# A nanobody against an AsnC family regulator

Let's begin with a glutamate. It sits on a helix of our target, an AsnC family transcriptional regulator from Actinomycetota, offering a charge, hydrogen-bond acceptors and a short carbon stem. Our binder is a nanobody. Every structure and every effect we discuss comes from computational prediction, not measurement.

Target: MIKAYILVQTEVGAAGQVTETVRSLPGVRSAEIVAGPYDAIVVAEAPTVQSLGREVIAAVQEVPRITRTTTCTVVEF

Starting binder: QVQLVESGGGLVQAGGSLRLSCAASGFDGFFLLVGWYRQAPGKQRELVAAIFLRRRITYGDSVKGRFTISRGNAKNTVYLQMNSLSVEDTAVYYCARGTRIRTFEAEEEQFNYWGQGTQVTVSS

Predicted structure:
Amino acid sequence: MIKAYILVQTEVGAAGQVTETVRSLPGVRSAEIVAGPYDAIVVAEAPTVQSLGREVIAAVQEVPRITRTTTCTVVEF
Amino acid sequence: QVQLVESGGGLVQAGGSLRLSCAASGFDGFFLLVGWYRQAPGKQRELVAAIFLRRRITYGDSVKGRFTISRGNAKNTVYLQMNSLSVEDTAVYYCARGTRIRTFEAEEEQFNYWGQGTQVTVSS
Repeated sequence: MIKAYILVQTEVGAAGQVTETVRSLPGVRSAEIVAGPYDAIVVAEAPTVQSLGREVIAAVQEVPRITRTTTCTVVEF
Repeated sequence: QVQLVESGGGLVQAGGSLRLSCAASGFDGFFLLVGWYRQAPGKQRELVAAIFLRRRITYGDSVKGRFTISRGNAKNTVYLQMNSLSVEDTAVYYCARGTRIRTFEAEEEQFNYWGQGTQVTVSS
């Protein structure tokens, strides 16, 4: 399984609704509201890098009221 | 407490058009899956059209090119524009929606809310 953190910025006041919606998508392990330069952090998993991008990240980006996403894929050396 | 209400059904001559509407109440979030199914007498219910998220659209083979599904601008409304209607399109049309997605295939089991249906009758 490939793991990634998706850092999410939302419209003002939308972090609650956004995290509820994101938790209902395939490949999303968790979503939490945070304080700081981002409004939520999403933990995503997928069997391949290709499915992570095509299925999970793309679906998160389609959720209403998200303004920006930044994806950090977990690496092991 | 989620309620889906269809409108716009009725009697129409072959070759004509109808536009179905589906309004939702009792849900403040975003319906991840919206769609239309239909059931003709003596037949199994079949997919007409579905939208996953905002823009991932699937149509049933028999309606491709003739029907268009869309989301309204506000108020959790979903539309089905039906053009070039034939007698074969006579059925009860059901609005259906889901709040979770397991796959991006239009599996009936993913639709967890259903309207009561609206009759569409196409006369020759």

Numbering is sequential along each chain, with no antibody scheme. In CDR1, binder Phe30 rests on target Pro64. In CDR2, binder Leu53, Arg54 and Arg56 surround that glutamate, Glu62. In CDR3, binder Arg100, Ile101 and Phe104 cover target Ser24 and Pro26. We compare each step with the baseline, the best design so far.

## CDR1 and its neighbours

Under p.Leu32Pro, predicted affinity goes up, and this becomes our baseline. The CDR1 leucine lies against target Thr21, Ser24 and Leu25, whereas proline only grazes Ser24. Elsewhere, binder Leu53 reaches target Leu25, binder Arg100 hydrogen-bonds to the target Arg23 backbone, and binder Arg54 trades its bond to target Glu62 for contact with Pro64. Perhaps a stiffer CDR1 seats the other loops better.

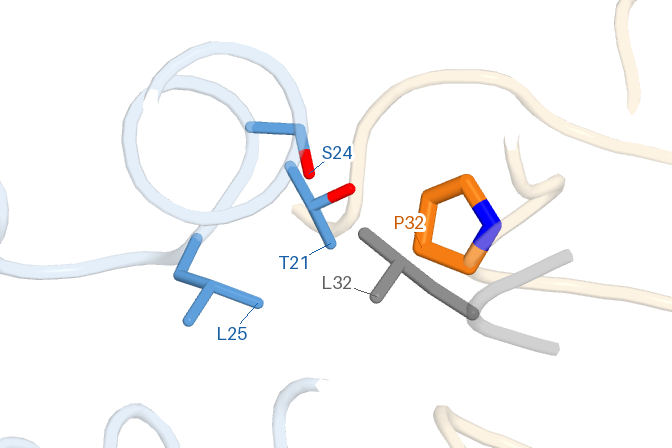
Here is p.Leu32Pro beside target Thr21, Ser24 and Leu25, with the old side chain gray, the new orange and the target's residues blue. Throughout, dashed lines are the polar contacts of just the one model drawn; a bond that most other predictions lack is treated as absent in the text.

Introducing p.Phe30Met/p.Arg54Asn/p.Arg100Tyr sharply decreases predicted affinity. The original residues, one per loop, contact target Thr21, Arg23, Ser24 and Pro64. The variant cannot be placed reliably, so we cannot tell which replacement hurts.

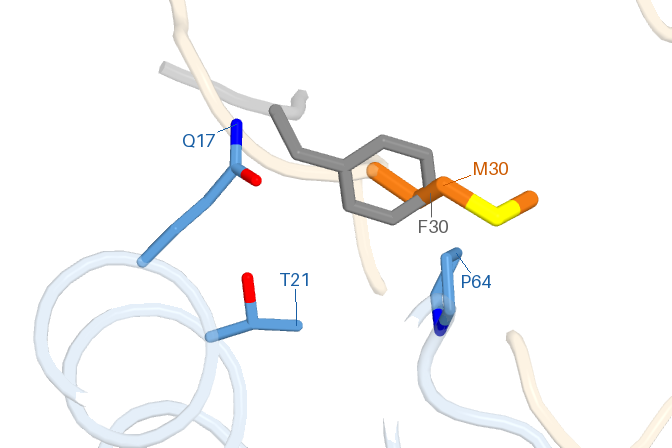
The edit p.Phe30Met, near target Gln17, Thr21 and Pro64.

Carrying p.Phe30Tyr/p.Leu53Phe/p.Phe104Tyr, the binder is expected to bind far worse than the baseline. The old side chains meet largely nonpolar surface, including target Leu25, Pro26, Ala59 and Pro64. Added hydroxyls and bulk may fit poorly there, though we have no dependable structure to check.

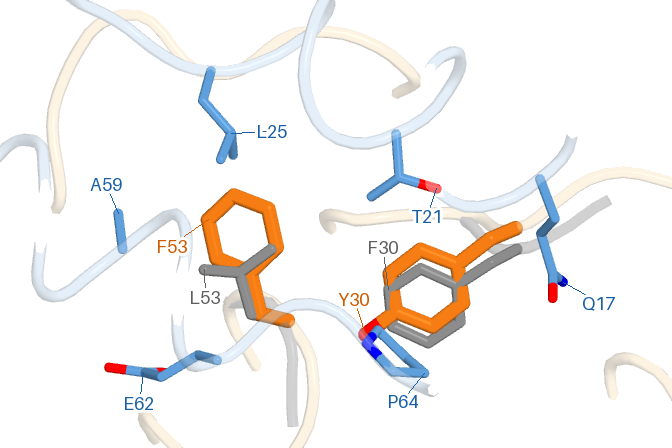
The edits p.Phe30Tyr/p.Leu53Phe, overlaid on the earlier pose near target Thr21, Leu25, Ala59 and Pro64.

## CDR2 and the surface around target Glu62

Under p.Arg54Lys, modelled affinity holds about steady, and we keep arginine. Where arginine leans on target Pro64, lysine lies against Glu62 and hydrogen-bonds to it through the binder's backbone. Either long, positive side chain seems acceptable.

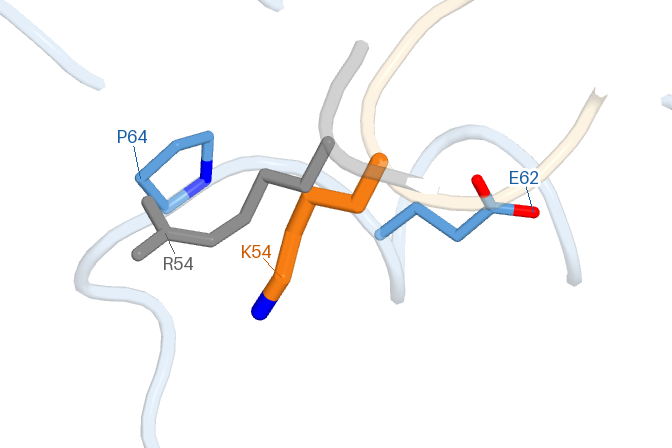
The edit p.Arg54Lys, beside target Glu62 and Pro64.

Introducing p.Gly29Ser/p.Pro32Ala/p.Arg56Asp greatly lowers computed affinity and leaves the pose uncertain. The two original CDR1 residues hardly reach the target, while binder Arg56 forms a salt bridge with target Glu62. Aspartate could repel that glutamate, but a reshaped CDR1 could also contribute.

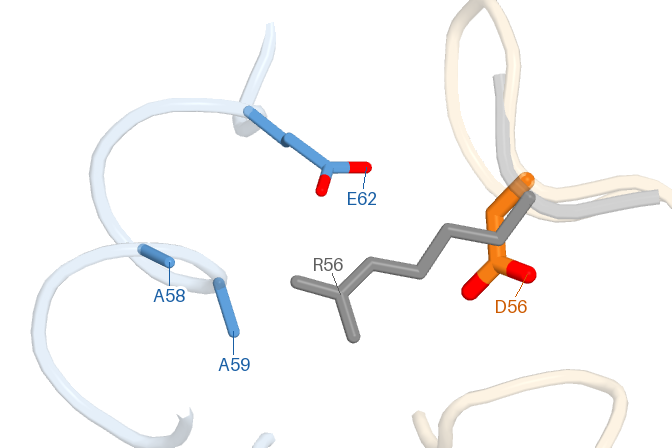
The edit p.Arg56Asp, overlaid on the earlier pose near target Ala58, Ala59 and Glu62.

Carrying p.Phe30Ile/p.Arg54Val/p.Phe104Trp, the binder is predicted to bind much more weakly, with no trustworthy placement. Two beta-branched residues replace those resting on target Pro64, and a larger ring replaces the one on Pro26 and Ala59. All three are hydrophobic, so oiliness alone appears insufficient.

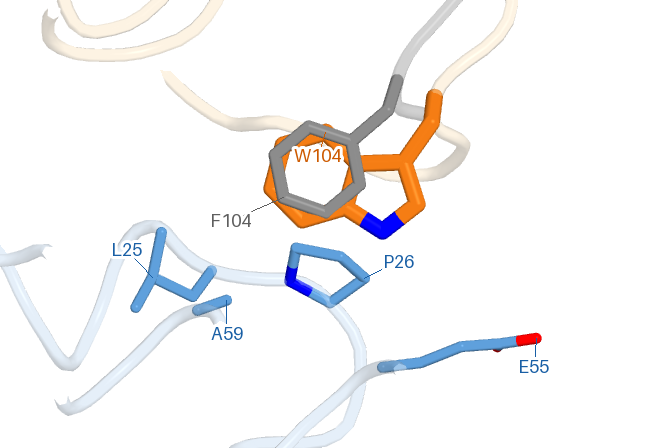
The edit p.Phe104Trp, among target Leu25, Pro26, Glu55 and Ala59.

Under p.Arg54Gly/p.Arg55Gly, expected affinity falls steeply, and no clear pose emerges. In the baseline, the first arginine touches target Pro64 and the second skims Glu62. Paired glycines remove both side chains and their charges, and may also loosen CDR2.

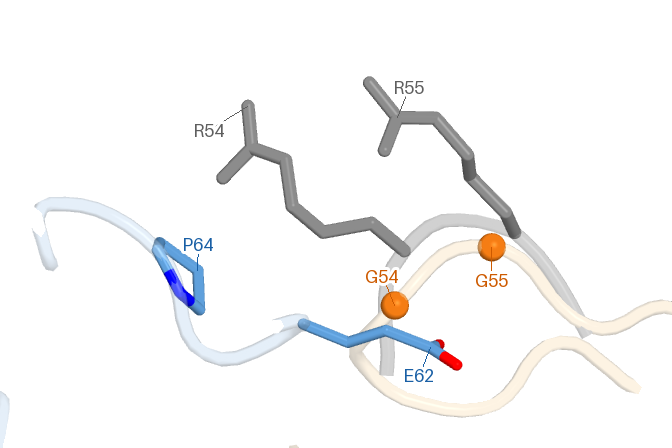
The edits p.Arg54Gly/p.Arg55Gly, overlaid on the earlier pose beside target Glu62 and Pro64.

## CDR3 at target Ser24 and Pro26

Introducing p.Gly29Ile/p.Ile101Asn/p.Arg102Trp cuts predicted affinity severely. Of the original three, only binder Ile101 is closely engaged, lying on target Pro26 and bonding backbone to backbone with Ser24. Polar asparagine may suit that spot poorly, but with three edits and an unresolved pose, this is conjecture.

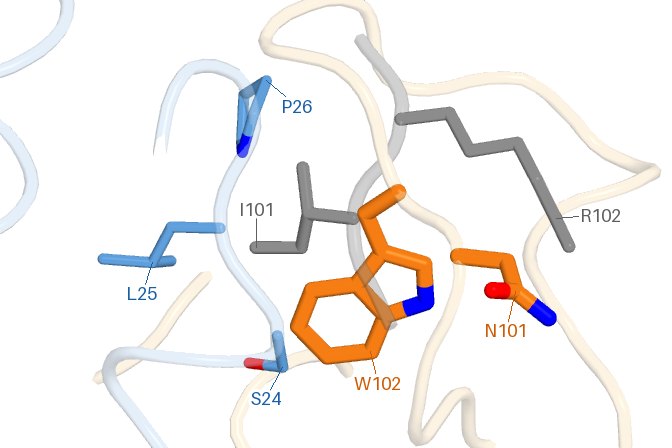
The edits p.Ile101Asn/p.Arg102Trp, overlaid on the earlier pose along target Ser24, Leu25 and Pro26.

Carrying p.Arg54Trp/p.Thr99Gln/p.Ile101His, the binder is modelled as binding far worse, its position in doubt. Binder Thr99 only brushes target Ser24, so the likelier causes are the rings replacing side chains on target Pro64 and Pro26.

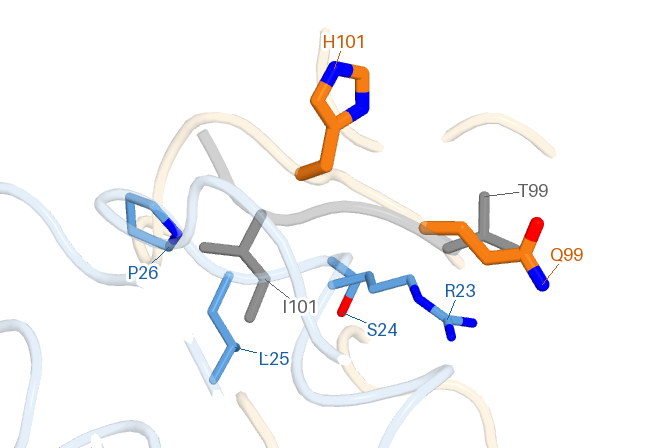
The edits p.Thr99Gln/p.Ile101His, overlaid on the earlier pose near target Arg23, Ser24 and Pro26.

Under p.Ile101Arg, computed affinity plunges. This step isolates the position: one edit is enough to lose a credible pose. A long, charged side chain apparently cannot stand in for isoleucine against the nonpolar ring of target Pro26.

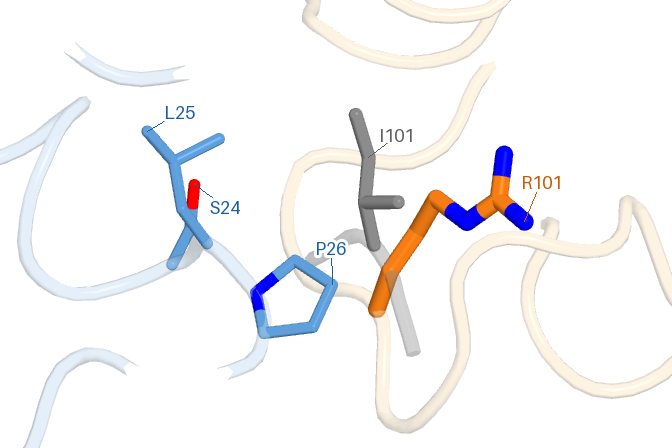
The edit p.Ile101Arg, beside target Ser24, Leu25 and Pro26.

## Across the site, from target Glu62 to Ser24

Introducing p.Leu53Ile/p.Arg55Ser/p.Ile101Val increases predicted affinity, and we carry all three edits forward. Binder Ile53 keeps target Leu25 and Glu62, and binder Val101 preserves its predecessor's contacts. Binder Ser55 bonds to target Glu62 through backbone and side chain, where arginine scarcely made contact. Binder Arg54 also gains bonds to that glutamate, while Arg56 loses its salt bridge. The new network plausibly outweighs the loss, though no single edit can take the credit.

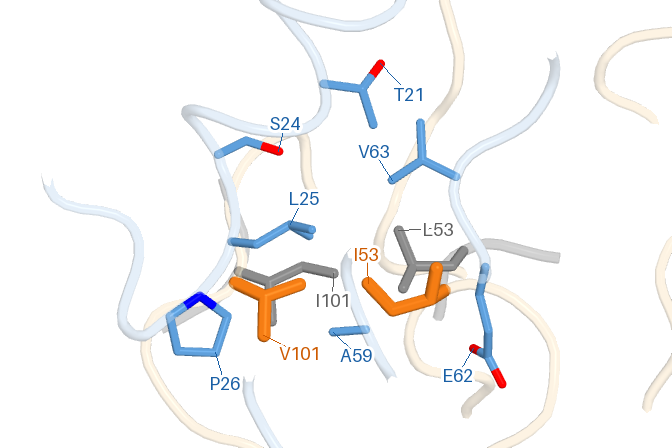
The edits p.Leu53Ile/p.Ile101Val, near target Ser24, Leu25, Pro26 and Glu62.

Carrying p.Val101Thr, the binder is expected to bind like the baseline, so valine stays. Threonine, similar in shape, keeps valine's contacts and adds a hydrogen bond to the target Ser24 backbone. Binder Phe52 and Phe104 gain packing, but Arg100 lets go of target Arg23 and Ser24, so the changes may cancel.

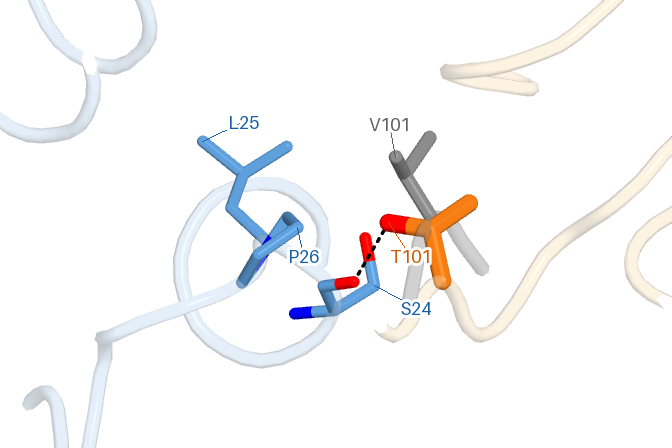
The edit p.Val101Thr, alongside target Ser24, Leu25 and Pro26.

Under p.Pro32Ser/p.Phe52Tyr, modelled affinity goes down. Binder Ser32 and Thr99 both gain hydrogen bonds to target Ser24, and tyrosine, like phenylalanine, merely grazes target Glu62. The contacts don't explain the decline; losing proline's rigidity might.

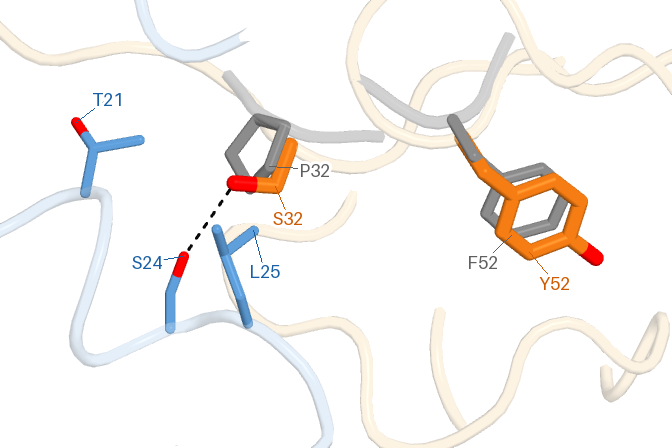
The edits p.Pro32Ser/p.Phe52Tyr, with target Thr21, Ser24 and Leu25.

Introducing p.Arg54Thr/p.Thr99Ser/p.Arg100Asn drastically reduces predicted affinity, leaving no reliable arrangement to inspect. In the baseline, binder Arg54 and Arg100 bond to the target backbone at Glu62 and Arg23, respectively, while binder Thr99 is peripheral. Shorter, neutral side chains may lack the arginines' reach.

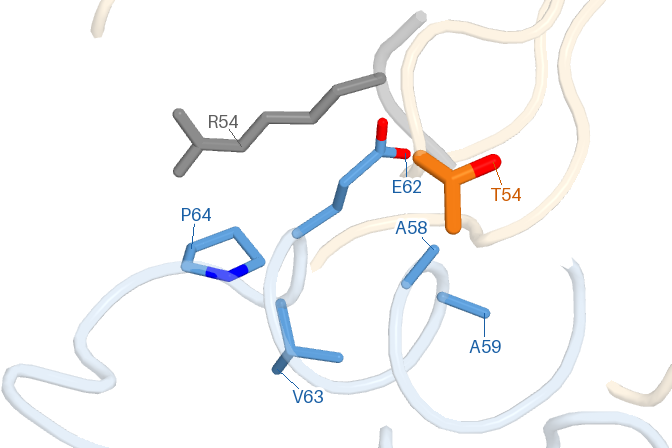
The edit p.Arg54Thr, overlaid on the earlier pose near target Glu62, Val63 and Pro64.

Carrying p.Phe52Ile/p.Val101Leu, the binder is predicted to bind far better, and it becomes the baseline. Binder position 52 still hardly meets target Glu62, and leucine keeps valine's hold on target Ser24 and Pro26. Binder Phe104 gains contact with target Ala59, which seems too little to explain so large an effect. Leucine may fit more snugly, but we cannot separate the two edits.

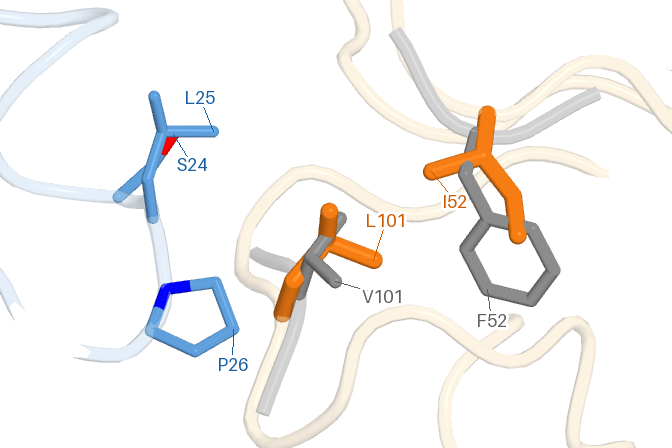
The edits p.Phe52Ile/p.Val101Leu, with target Ser24, Leu25 and Pro26.

Under p.Ile53Leu/p.Ser55Arg/p.Ile57Pro, computed affinity drops. Binder position 53 keeps its partners, and 57 has no lasting contact either way. Binder Arg55 trades serine's hydrogen bonds for packing and a salt bridge with target Glu62. Binder Arg54 loses its backbone's bond to that glutamate, and binder Arg56 its bond to the backbone of the target's own Arg54. The network again seems preferable to a salt bridge, although proline may also distort CDR2.

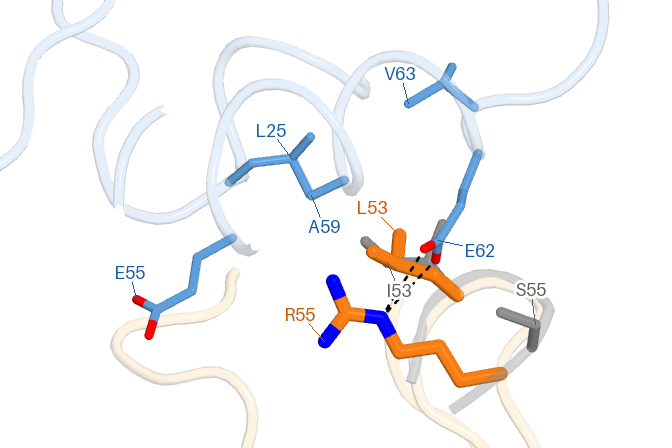
The edits p.Ile53Leu/p.Ser55Arg, near target Leu25, Ala59 and Glu62.

Introducing p.Arg102His leaves expected affinity essentially unchanged, and we retain arginine. Both side chains only skim target Pro26, which suggests that this CDR3 position contributes little directly.

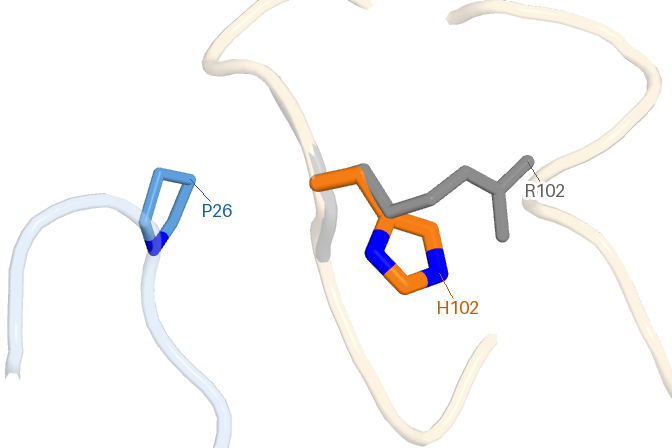
The edit p.Arg102His, next to target Pro26.

## The whole interface

The best design of the series differs from the start by p.Leu32Pro/p.Phe52Ile/p.Leu53Ile/p.Arg55Ser/p.Ile101Leu. Its predicted binding is far stronger, and its interface is confidently modelled.

Its sequence: QVQLVESGGGLVQAGGSLRLSCAASGFDGFFPLVGWYRQAPGKQRELVAAIIIRSRITYGDSVKGRFTISRGNAKNTVYLQMNSLSVEDTAVYYCARGTRLRTFEAEEEQFNYWGQGTQVTVSS

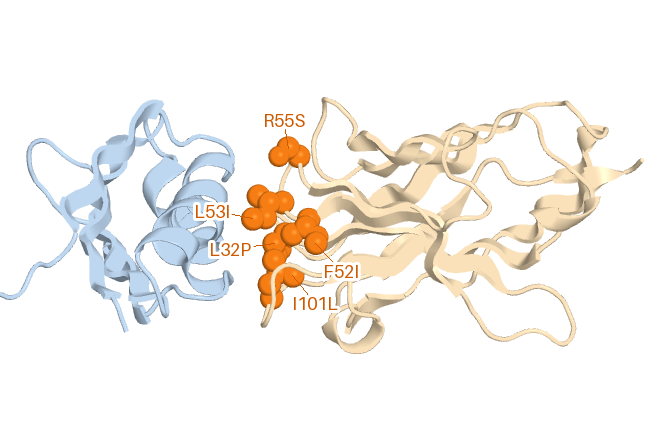
The whole complex, with the target pale blue, the binder pale orange and side chains that differ from the start as orange spheres.

So what does this target want? At target Ser24 and Pro26, the predictions favor a backbone hydrogen bond and a modest, branched side chain from binder position 101: leucine in the best design, with threonine matching valine. Binder Arg100 and Phe104 flank it.

Around target Glu62, they favor a CDR2 with aliphatic Ile53, a long, positive residue at 54 and hydrogen-bonding Ser55, with Ile52 at the margin. In CDR1, they favor Pro32, probably for loop shape, and retain Phe30 against target Thr21 and Pro64.

The clearest thing to avoid is arginine at binder position 101. More tentatively, since those edits come in groups, the predictions disfavor replacing binder Phe30, Arg100 or Phe104, removing the charge at 54, or putting an acid at 56.